The target was a CRP-like cAMP-binding protein from Streptosporangiales, with the sequence: MRQGEAGAFVLCLTSGRVKVTRCEPDGAELLLAIRGPGEVVGAIAVIDGGPRSATVTALRYCVAYALPATRFHAIVDSCRLTDRLIRHVLDRLREGEDLRSELAQLSAKRRVIAVLLRFAACDESATQAVEISQDELAGAVGLSRAAVAAELSELRQAGLVATGRRRLELLDTNALRRILVER

The starting design was a 64-residue minibinder, with the sequence: SDPRITASFTEAERREGEAIAERHLAEFEKSDSDSRQFFVGVVRAALARGDATPVVGSDMEVEE

Predicted structure:
């Protein structure tokens, strides 16, 4: 297995949804992000020349464009997109800071809710759902599988989520948001 | 895991996907979002230069 090898590229997602995961040393996959239409995936690693250690997996039918790193750099330079690239990177940095702040400050219940709402935001259909396993959710919120299962059970009993195989439906996103703001 | 693209779809499905993608690009061009304008700028330029490789499918894995 090789990291940071030639063939680095970005994905420009125009339709569908993907998940970004990292394989931990113990074989578990850590869910880092869910990306939707209008997002460029992998730009930061291409810019800083750092190794990639993440996998991008389609969650449904996707349409995307793959662009090799050298062509990406050439386009940014020749089309004068550097200022927009900087702003894009700052938005990603801010997103990561917001997530870490939420995880540092929130109770177990609120962590689960915040991450579900964050990951569900790229679904534009009438159904708000997150295509995530409970193991992946546990990793994303820094809780045990058992703790996540307990929180999901409470939310299900309250009629706020429905659980399925590798899928969680958000049945009342307004109620979920109220829980986050009420402490 | 290795990249796998399961590209088994009809011409009608392909046209529908492309139509959806173009509609999203048009919406993004109207956005004040820096990320959306960056996305549009990159994609339009890449397509015009022939640098972009289409990737379609519902079972796609790409590993760095």
């Amino acid at each position: 297995m090789r990291q940071g090898e030639a063939g680095a590229f970005v994905l420009c997602l125009t339709s569908g949804r993907v998940k970004v995961t990292r394989c931990e040393p113990d074989g578990a996959e850590l869910l880092l992000a869910i990306r939707g239409p209008g997002e460029v995936v992998g730009a930061i690693a291409v810019i800083d020349g750092g190794p990639r250690s993440a996998t991008v997996t389609a969650l449904r039918y996707c349409v995307a464009y793959a662009l090799p790193a050298t062509r990406f750099h050439a386009i940014v330079d020749s089309c004068r997109l550097t200022d927009r690239l900087i702003r894009h990177v700052l938005d990603r940095l801010r997103e990561g800071e917001d997530l870490r702040s939420e995880l540092a400050q929130l109770s177990a219940k609120r962590r689960v809710i915040a991450v579900l709402l964050r990951f569900a935001a790229c679904d534009e259909s009438a159904t708000q759902a997150v295509e995530i396993s409970q193991d992946e959710l546990a990793g994303a919120v820094g809780l045990s599988r058992a703790a996540v299962a307990a929180e999901l059970s409470e939310l299900r009993q309250a009629g706020l989520v429905a659980t399925g195989r590798r899928r969680l439906e958000l049945l009342d996103t307004n109620a979920l948001r109220r829980i986050l703001v009420e402490r | 895991s290795d990249p796998r693209i399961t590209a088994s779809f009809t011409e009608a499905e392909r046209r529908e996907g492309e139509a959806i993608a173009e509609r999203h690009l048009a919406e993004f061009e109207k956005s004040d979002s820096d990320s959306r304008q960056f996305f549009v700028g990159v994609v339009r330029a890449a397509l015009a230069r022939g640098d972009a490789t289409p990737v379609v499918g519902s079972d796609m894995e790409v590993e760095e």

The site had a helical part and a sheet part. The binder's second helix lay across target strand residues C12, V40 and Y65 and against the target helices bearing F72, I75, L81 and L85, while its first helix rested near target T14 and P37. The binder then paired backbone to backbone with target C62, A64 and A66, and its tail continued toward target A58 and R52.

Nothing here was measured; every structure and outcome is a prediction. Each mutant was built on and compared with the template, the best design up to that point.

## Mutant 1: F38L and M60F

The pair F38L and M60F was favored by the calculation and entered the template. In the second helix, L38 kept the phenylalanine's contacts with target V40, L81, R84, L85 and H88, giving up only F72. In the tail, M60 had touched just target A58, whereas F60 also reached target L11, V18 and C62 and formed a backbone hydrogen bond with A58. The ring may have anchored the tail, but either mutation could have supplied the gain.

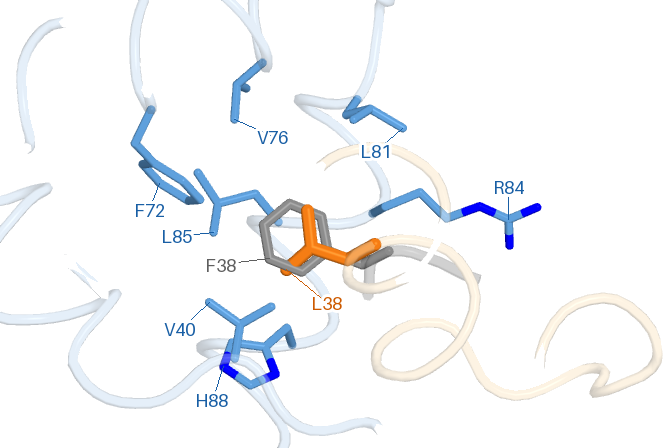
F38L is shown among target V40, F72, L81, L85 and H88, with the old side chain gray, the new one orange and target residues blue. Throughout, dashed lines are the polar contacts of just the one model drawn; the description keeps to bonds found in a majority of the models.

## Mutant 2: F28R and L38F

With F28R and L38F, predicted affinity decreased sharply, and neither was kept. In the first helix, F28 had rested on target P37 and G38, a surface with no charge to offer arginine, and R28 found no lasting partner. The restored F38 regained target F72, but binder D34 lost its salt bridges to target R84 and R87. Both losses could have mattered.

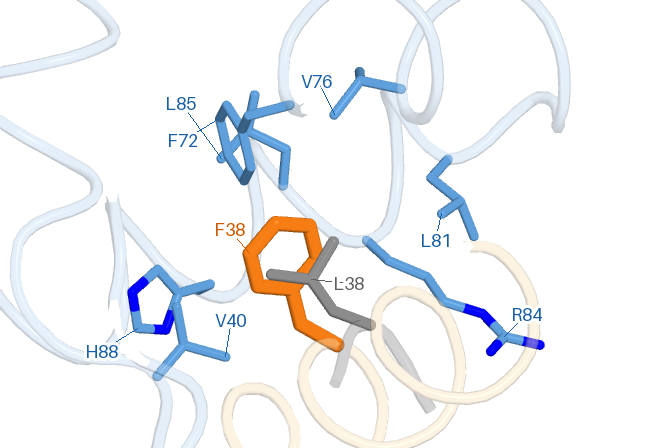
L38F is shown with target V40, F72, R84, L85 and H88.

## Mutant 3: R49M and V62Y

The mutant carrying R49M and V62Y underperformed in silico and was set aside. M49 removed a positive charge near target R71 but loosened the contact with target I75. In the binder's second strand, Y62 kept valine's contact with target F9 and its backbone pairing, and added packing against target L11 and V56. However, binder F60 lost target V18 and binder E64 lost a backbone hydrogen bond, so the larger ring may have displaced the tail.

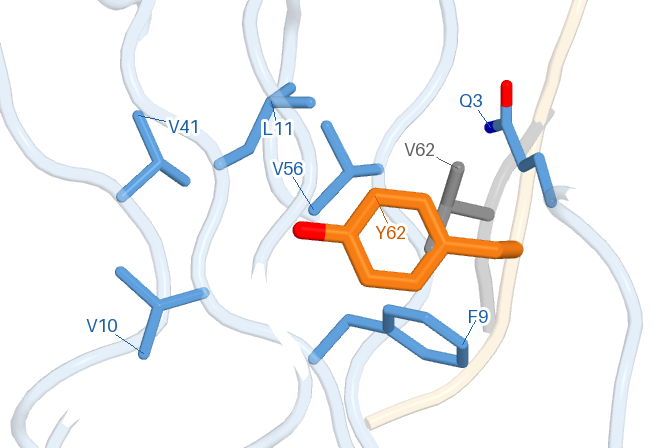
V62Y is shown beside target F9, L11, V41 and V56.

## Mutant 4: F28Y

F28Y left predicted affinity about the same, so the template stood. The ring still lay on target P37 and G38, and its new hydroxyl bonded to the G38 backbone. Such a hydrogen bond often gains little, because it replaces bonds to water.

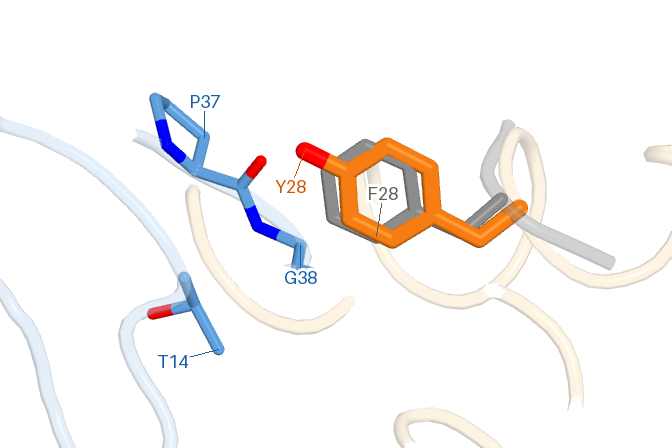
F28Y is shown next to target T14, P37 and G38.

## Mutant 5: D51Q

The predicted effect of D51Q was neutral, and it was not adopted. This loop residue stayed against target R71 but lost its salt bridge. Meanwhile, binder R49 no longer sat near the like charge of R71 and bonded to target S78, which may have offset the loss.

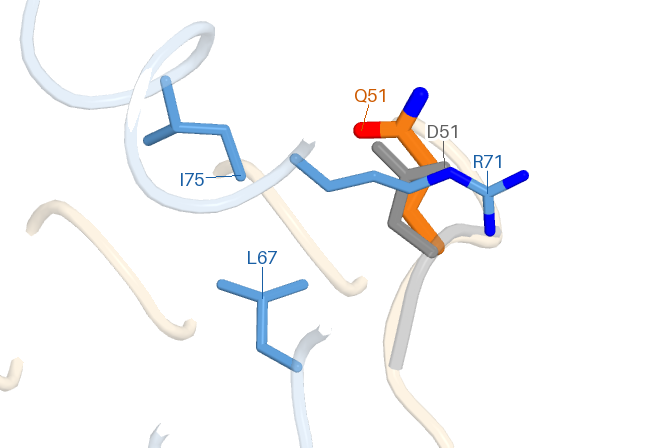
D51Q is shown with target L67, R71 and I75.

## Mutant 6: D2S

The calculation was indifferent to D2S, and aspartate stayed. Near the binder's N terminus, D2 had no persistent partner in this template, and serine only grazed target G7, so little was there to gain or lose.

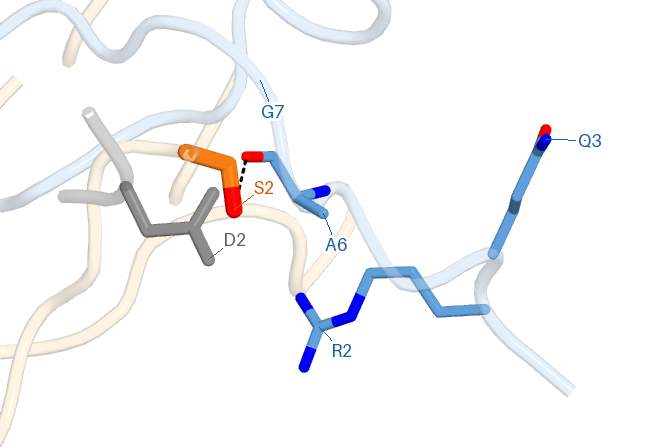
D2S is shown near target R2, Q3, A6 and G7.

## Mutant 7: H24L and E61R

Predicted affinity increased with H24L and E61R, and both were carried forward. In the first helix, H24 had bonded to the backbone of target T14; leucine instead packed against target T14 and P37. In the second strand, R61 kept the contact with target T55, and its reversed charge allowed a salt bridge to target E29. Either change could have helped, although neither the new packing nor the bridge persisted in every later model.

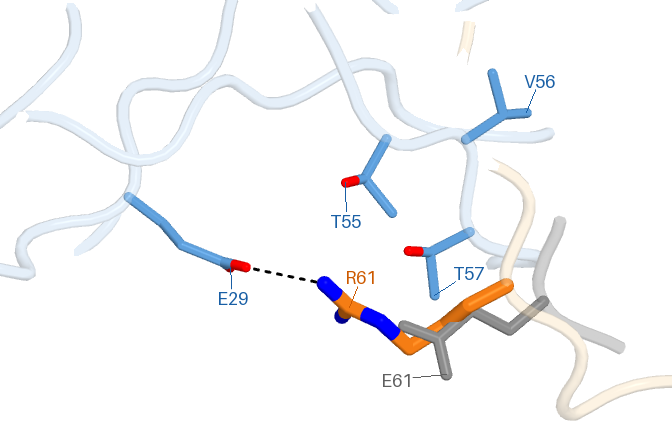
E61R is shown with target E29, T55 and T57.

## Mutant 8: F39L

F39L was computed to be favorable and joined the template. From the second helix, leucine touched the same target residues as phenylalanine: C12, L13, G38, E39 and V40. Contacts of the first helix shifted, with binder A21 and F28 meeting target T14 and binder L24 moving to target S15. The smaller side chain may have let the helices settle better against the sheet.

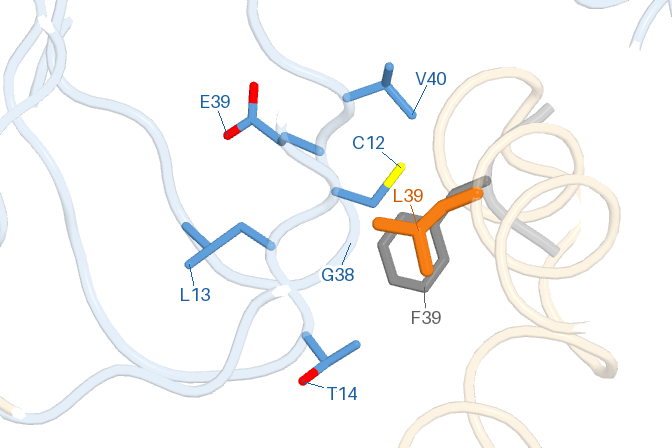
F39L is shown against target C12, L13, G38, E39 and V40.

## Mutant 9: E63L

E63L made no appreciable difference in silico and was left out. Glutamate had only brushed target A54 and T55, while leucine sat against T55. Side chains alternate sides along a strand, and this one probably pointed away from the nonpolar patch beside binder V62.

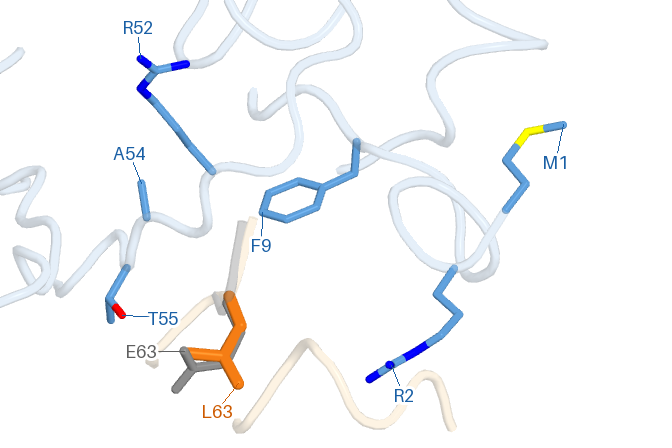
E63L is shown near target R52, A54 and T55.

## Mutant 10: R61P and E64Y

Together, R61P and E64Y were disfavored by the calculation, and the template was retained. Proline largely gave up arginine's contact with target T55, and its constrained backbone generally suits strands poorly. At the C terminus, E64 had touched target R52 and paired with the backbone of target A54; tyrosine abandoned both for target A6 and A8. Either mutation could have frayed the strand.

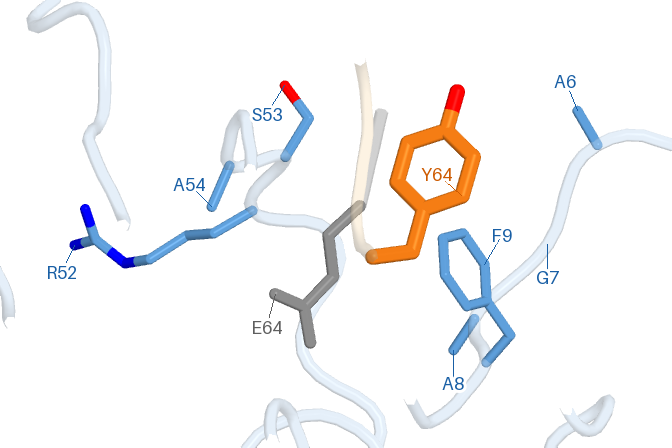
E64Y is shown with target A6, A8, R52 and A54.

## Mutant 11: E64L

The E64L mutant outperformed the template in silico and replaced it. Leucine preserved the backbone hydrogen bond with target A54, while its side chain exchanged target R52 and A54 for F9, V41 and V56. It apparently fitted this nonpolar patch without disturbing the strand pairing, something tyrosine had not achieved alongside P61.

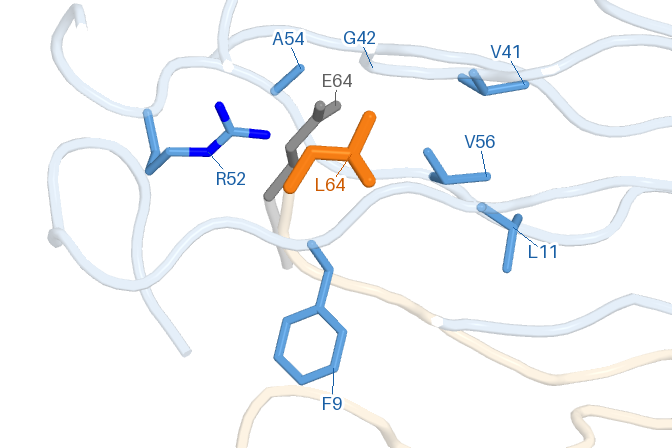
E64L is shown among target F9, V41, A54 and V56.

## Mutant 12: A52I

Predicted affinity hardly moved with A52I, which was not kept. Alanine in this loop had touched target Y65, and isoleucine reached target L67 as well. Binder V42 and A46 lost their own contacts with L67, suggesting that packing had merely been redistributed.

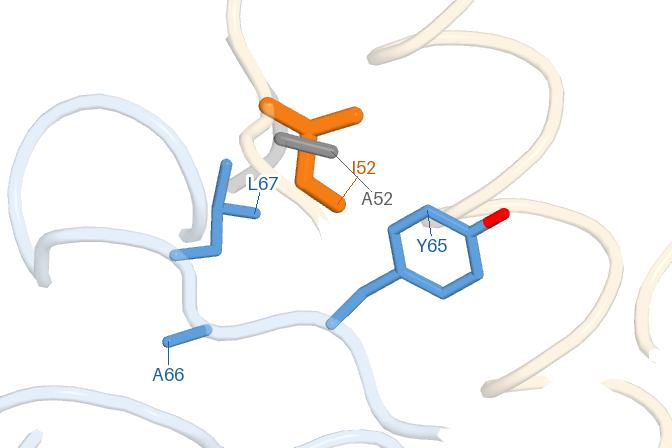
A52I is shown beside target Y65, A66 and L67.

## Mutant 13: F60Y and R61I

The predicted effect of F60Y with R61I was strongly negative, and both were discarded. Y60 held on to target A58 and C62 but lost target V18, while I61 made only glancing contact where arginine had lain on target T55. A hydroxyl is costly to bury among nonpolar groups, and the charge able to reach target E29 was also gone. The share of each mutation remained unresolved.

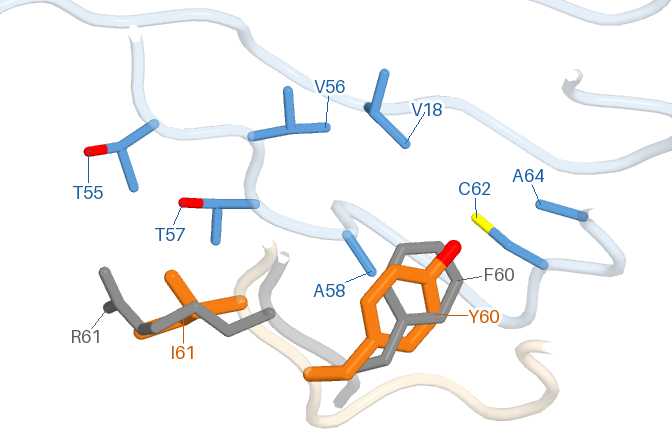
F60Y and R61I are shown with target V18, T55, T57, A58 and C62.

## Mutant 14: V56P

V56P was computed to be unfavorable, so valine remained. It had leaned on target Y61, which proline scarcely reached. The position lay in the binder's first strand, between V55 and G57, both of which paired with the target backbone, so proline may also have strained this segment.

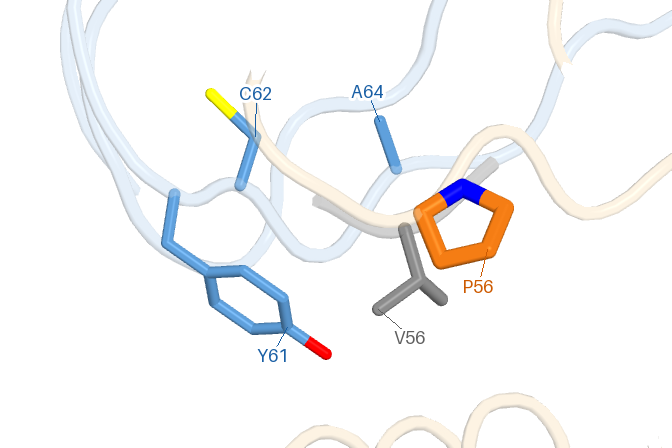
V56P is shown next to target Y61, C62 and A64.

## Mutant 15: A45R and E63R

The combination of A45R and E63R roughly matched the template in silico and was not taken up. In the second helix, R45 kept alanine's contact with target I75 and added target C79, although binder R49 lost I75. R63 gave up the hydrogen bond and packing that glutamate made with target T55 in this template. The effects may have cancelled, or both may have been small.

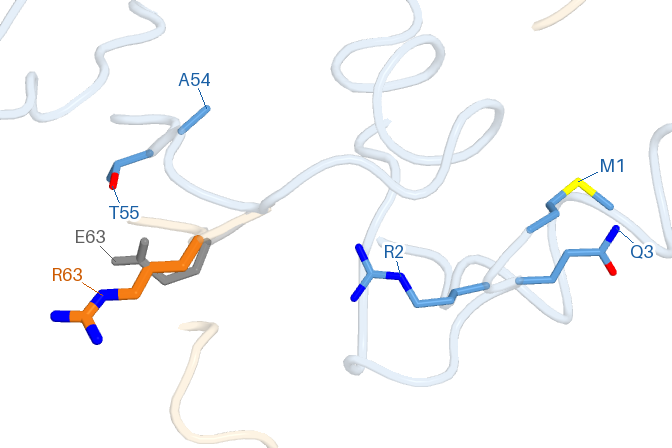
E63R is shown near target R2, A54 and T55.

## Mutant 16: R36K

R36K was computed to be neutral, leaving the template unchanged. Lysine preserved both the positive charge at this second-helix position and the contact with target G38, as expected of a conservative exchange.

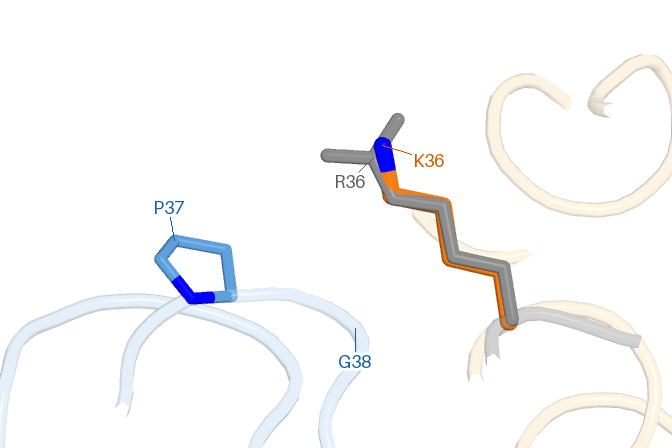
R36K is shown with target P37 and G38.

## Mutant 17: L38I and F60V

The calculation neither favored nor disfavored L38I with F60V, and the template stood. I38 occupied the same pocket as leucine, trading target L81 for F72 and R84. V60 lost the ring's packing against target V18, A58 and C62 but kept the backbone hydrogen bond with A58. Either the ring was dispensable while that bond held, or isoleucine compensated for its loss.

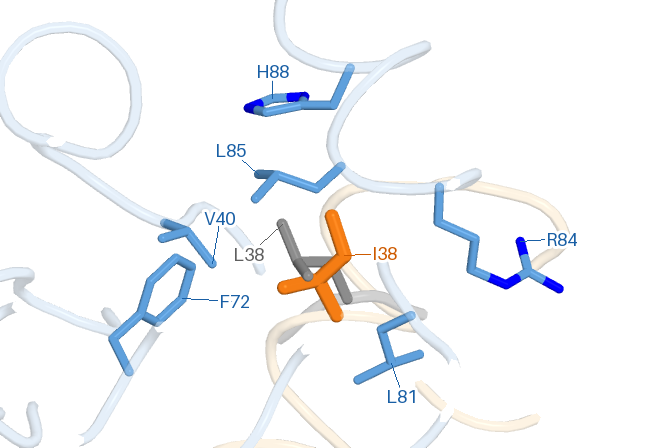
L38I is shown among target V40, F72, L81, R84, L85 and H88.

## Mutant 18: R49N

R49N had essentially no predicted effect and was not retained. Arginine, late in the second helix, had lain on target I75 and bonded to target S78, whereas the shorter asparagine only skimmed I75. These contacts seemed to contribute little.

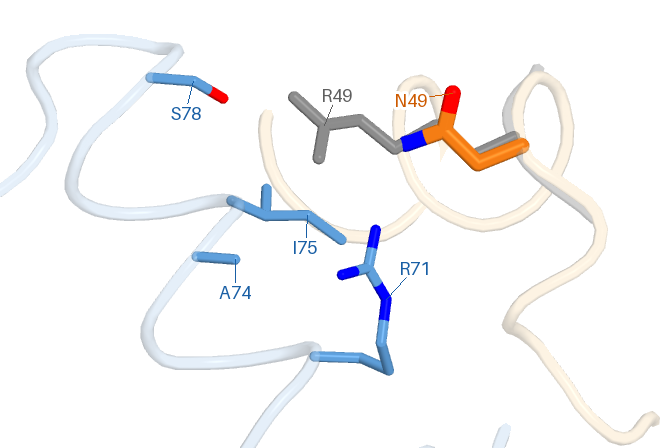
R49N is shown with target R71, I75 and S78.

## The resulting design

The best design was mutant 11, which carried H24L, F38L, F39L, M60F, E61R and E64L. The calculation favored it over the start by a large margin, and its interface was predicted with confidence.

Its sequence was: SDPRITASFTEAERREGEAIAERLLAEFEKSDSDSRQLLVGVVRAALARGDATPVVGSDFRVEL

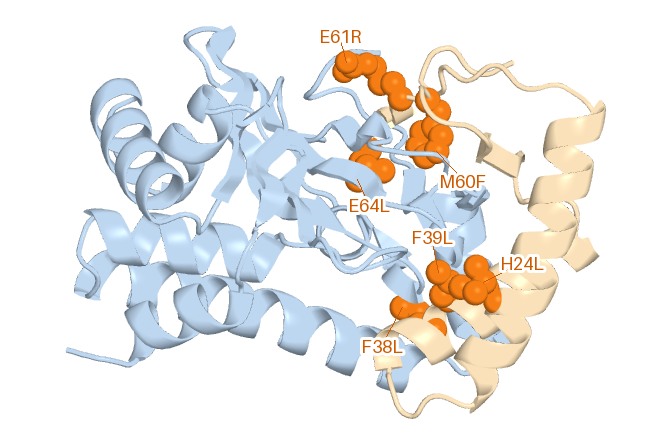
The whole final complex is shown with the target pale blue, the binder pale orange and the side chains that differ from the start as orange spheres.

The predictions favored a binder that combined a nonpolar helical face with backbone pairing along the target's strands. Binder L38, L39, V42, V43 and A46 covered the surface around target C12, V40, L67 and L85, flanked by salt bridges from binder D34 to target R84 and R87. Leucine was preferred to phenylalanine at binder position 39 when tested alone. Paired mutations were consistent with an aliphatic residue at 38, leucine at 24 and an aromatic ring at 28, where phenylalanine and tyrosine served about equally.

Binder positions 53, 55, 57, 60, 62 and 64 supplied the backbone pairing. The clearest side-chain preference here was for leucine at 64, directed toward target F9, V41 and V56. A nonpolar residue at binder position 60 and arginine at 61 were also supported, though only in combinations.

The predictions argued against proline at binder position 56 and, less certainly because they came in pairs, against proline or isoleucine at 61, tyrosine at 60, 62 or 64, and arginine at 28 with phenylalanine at 38. Exchanges at 2, 36, 45, 51, 52 and 63 mattered little, as did asparagine at 49. Overall, the calculation favored nonpolar side chains sized to fit their patches while leaving the strand pairing intact.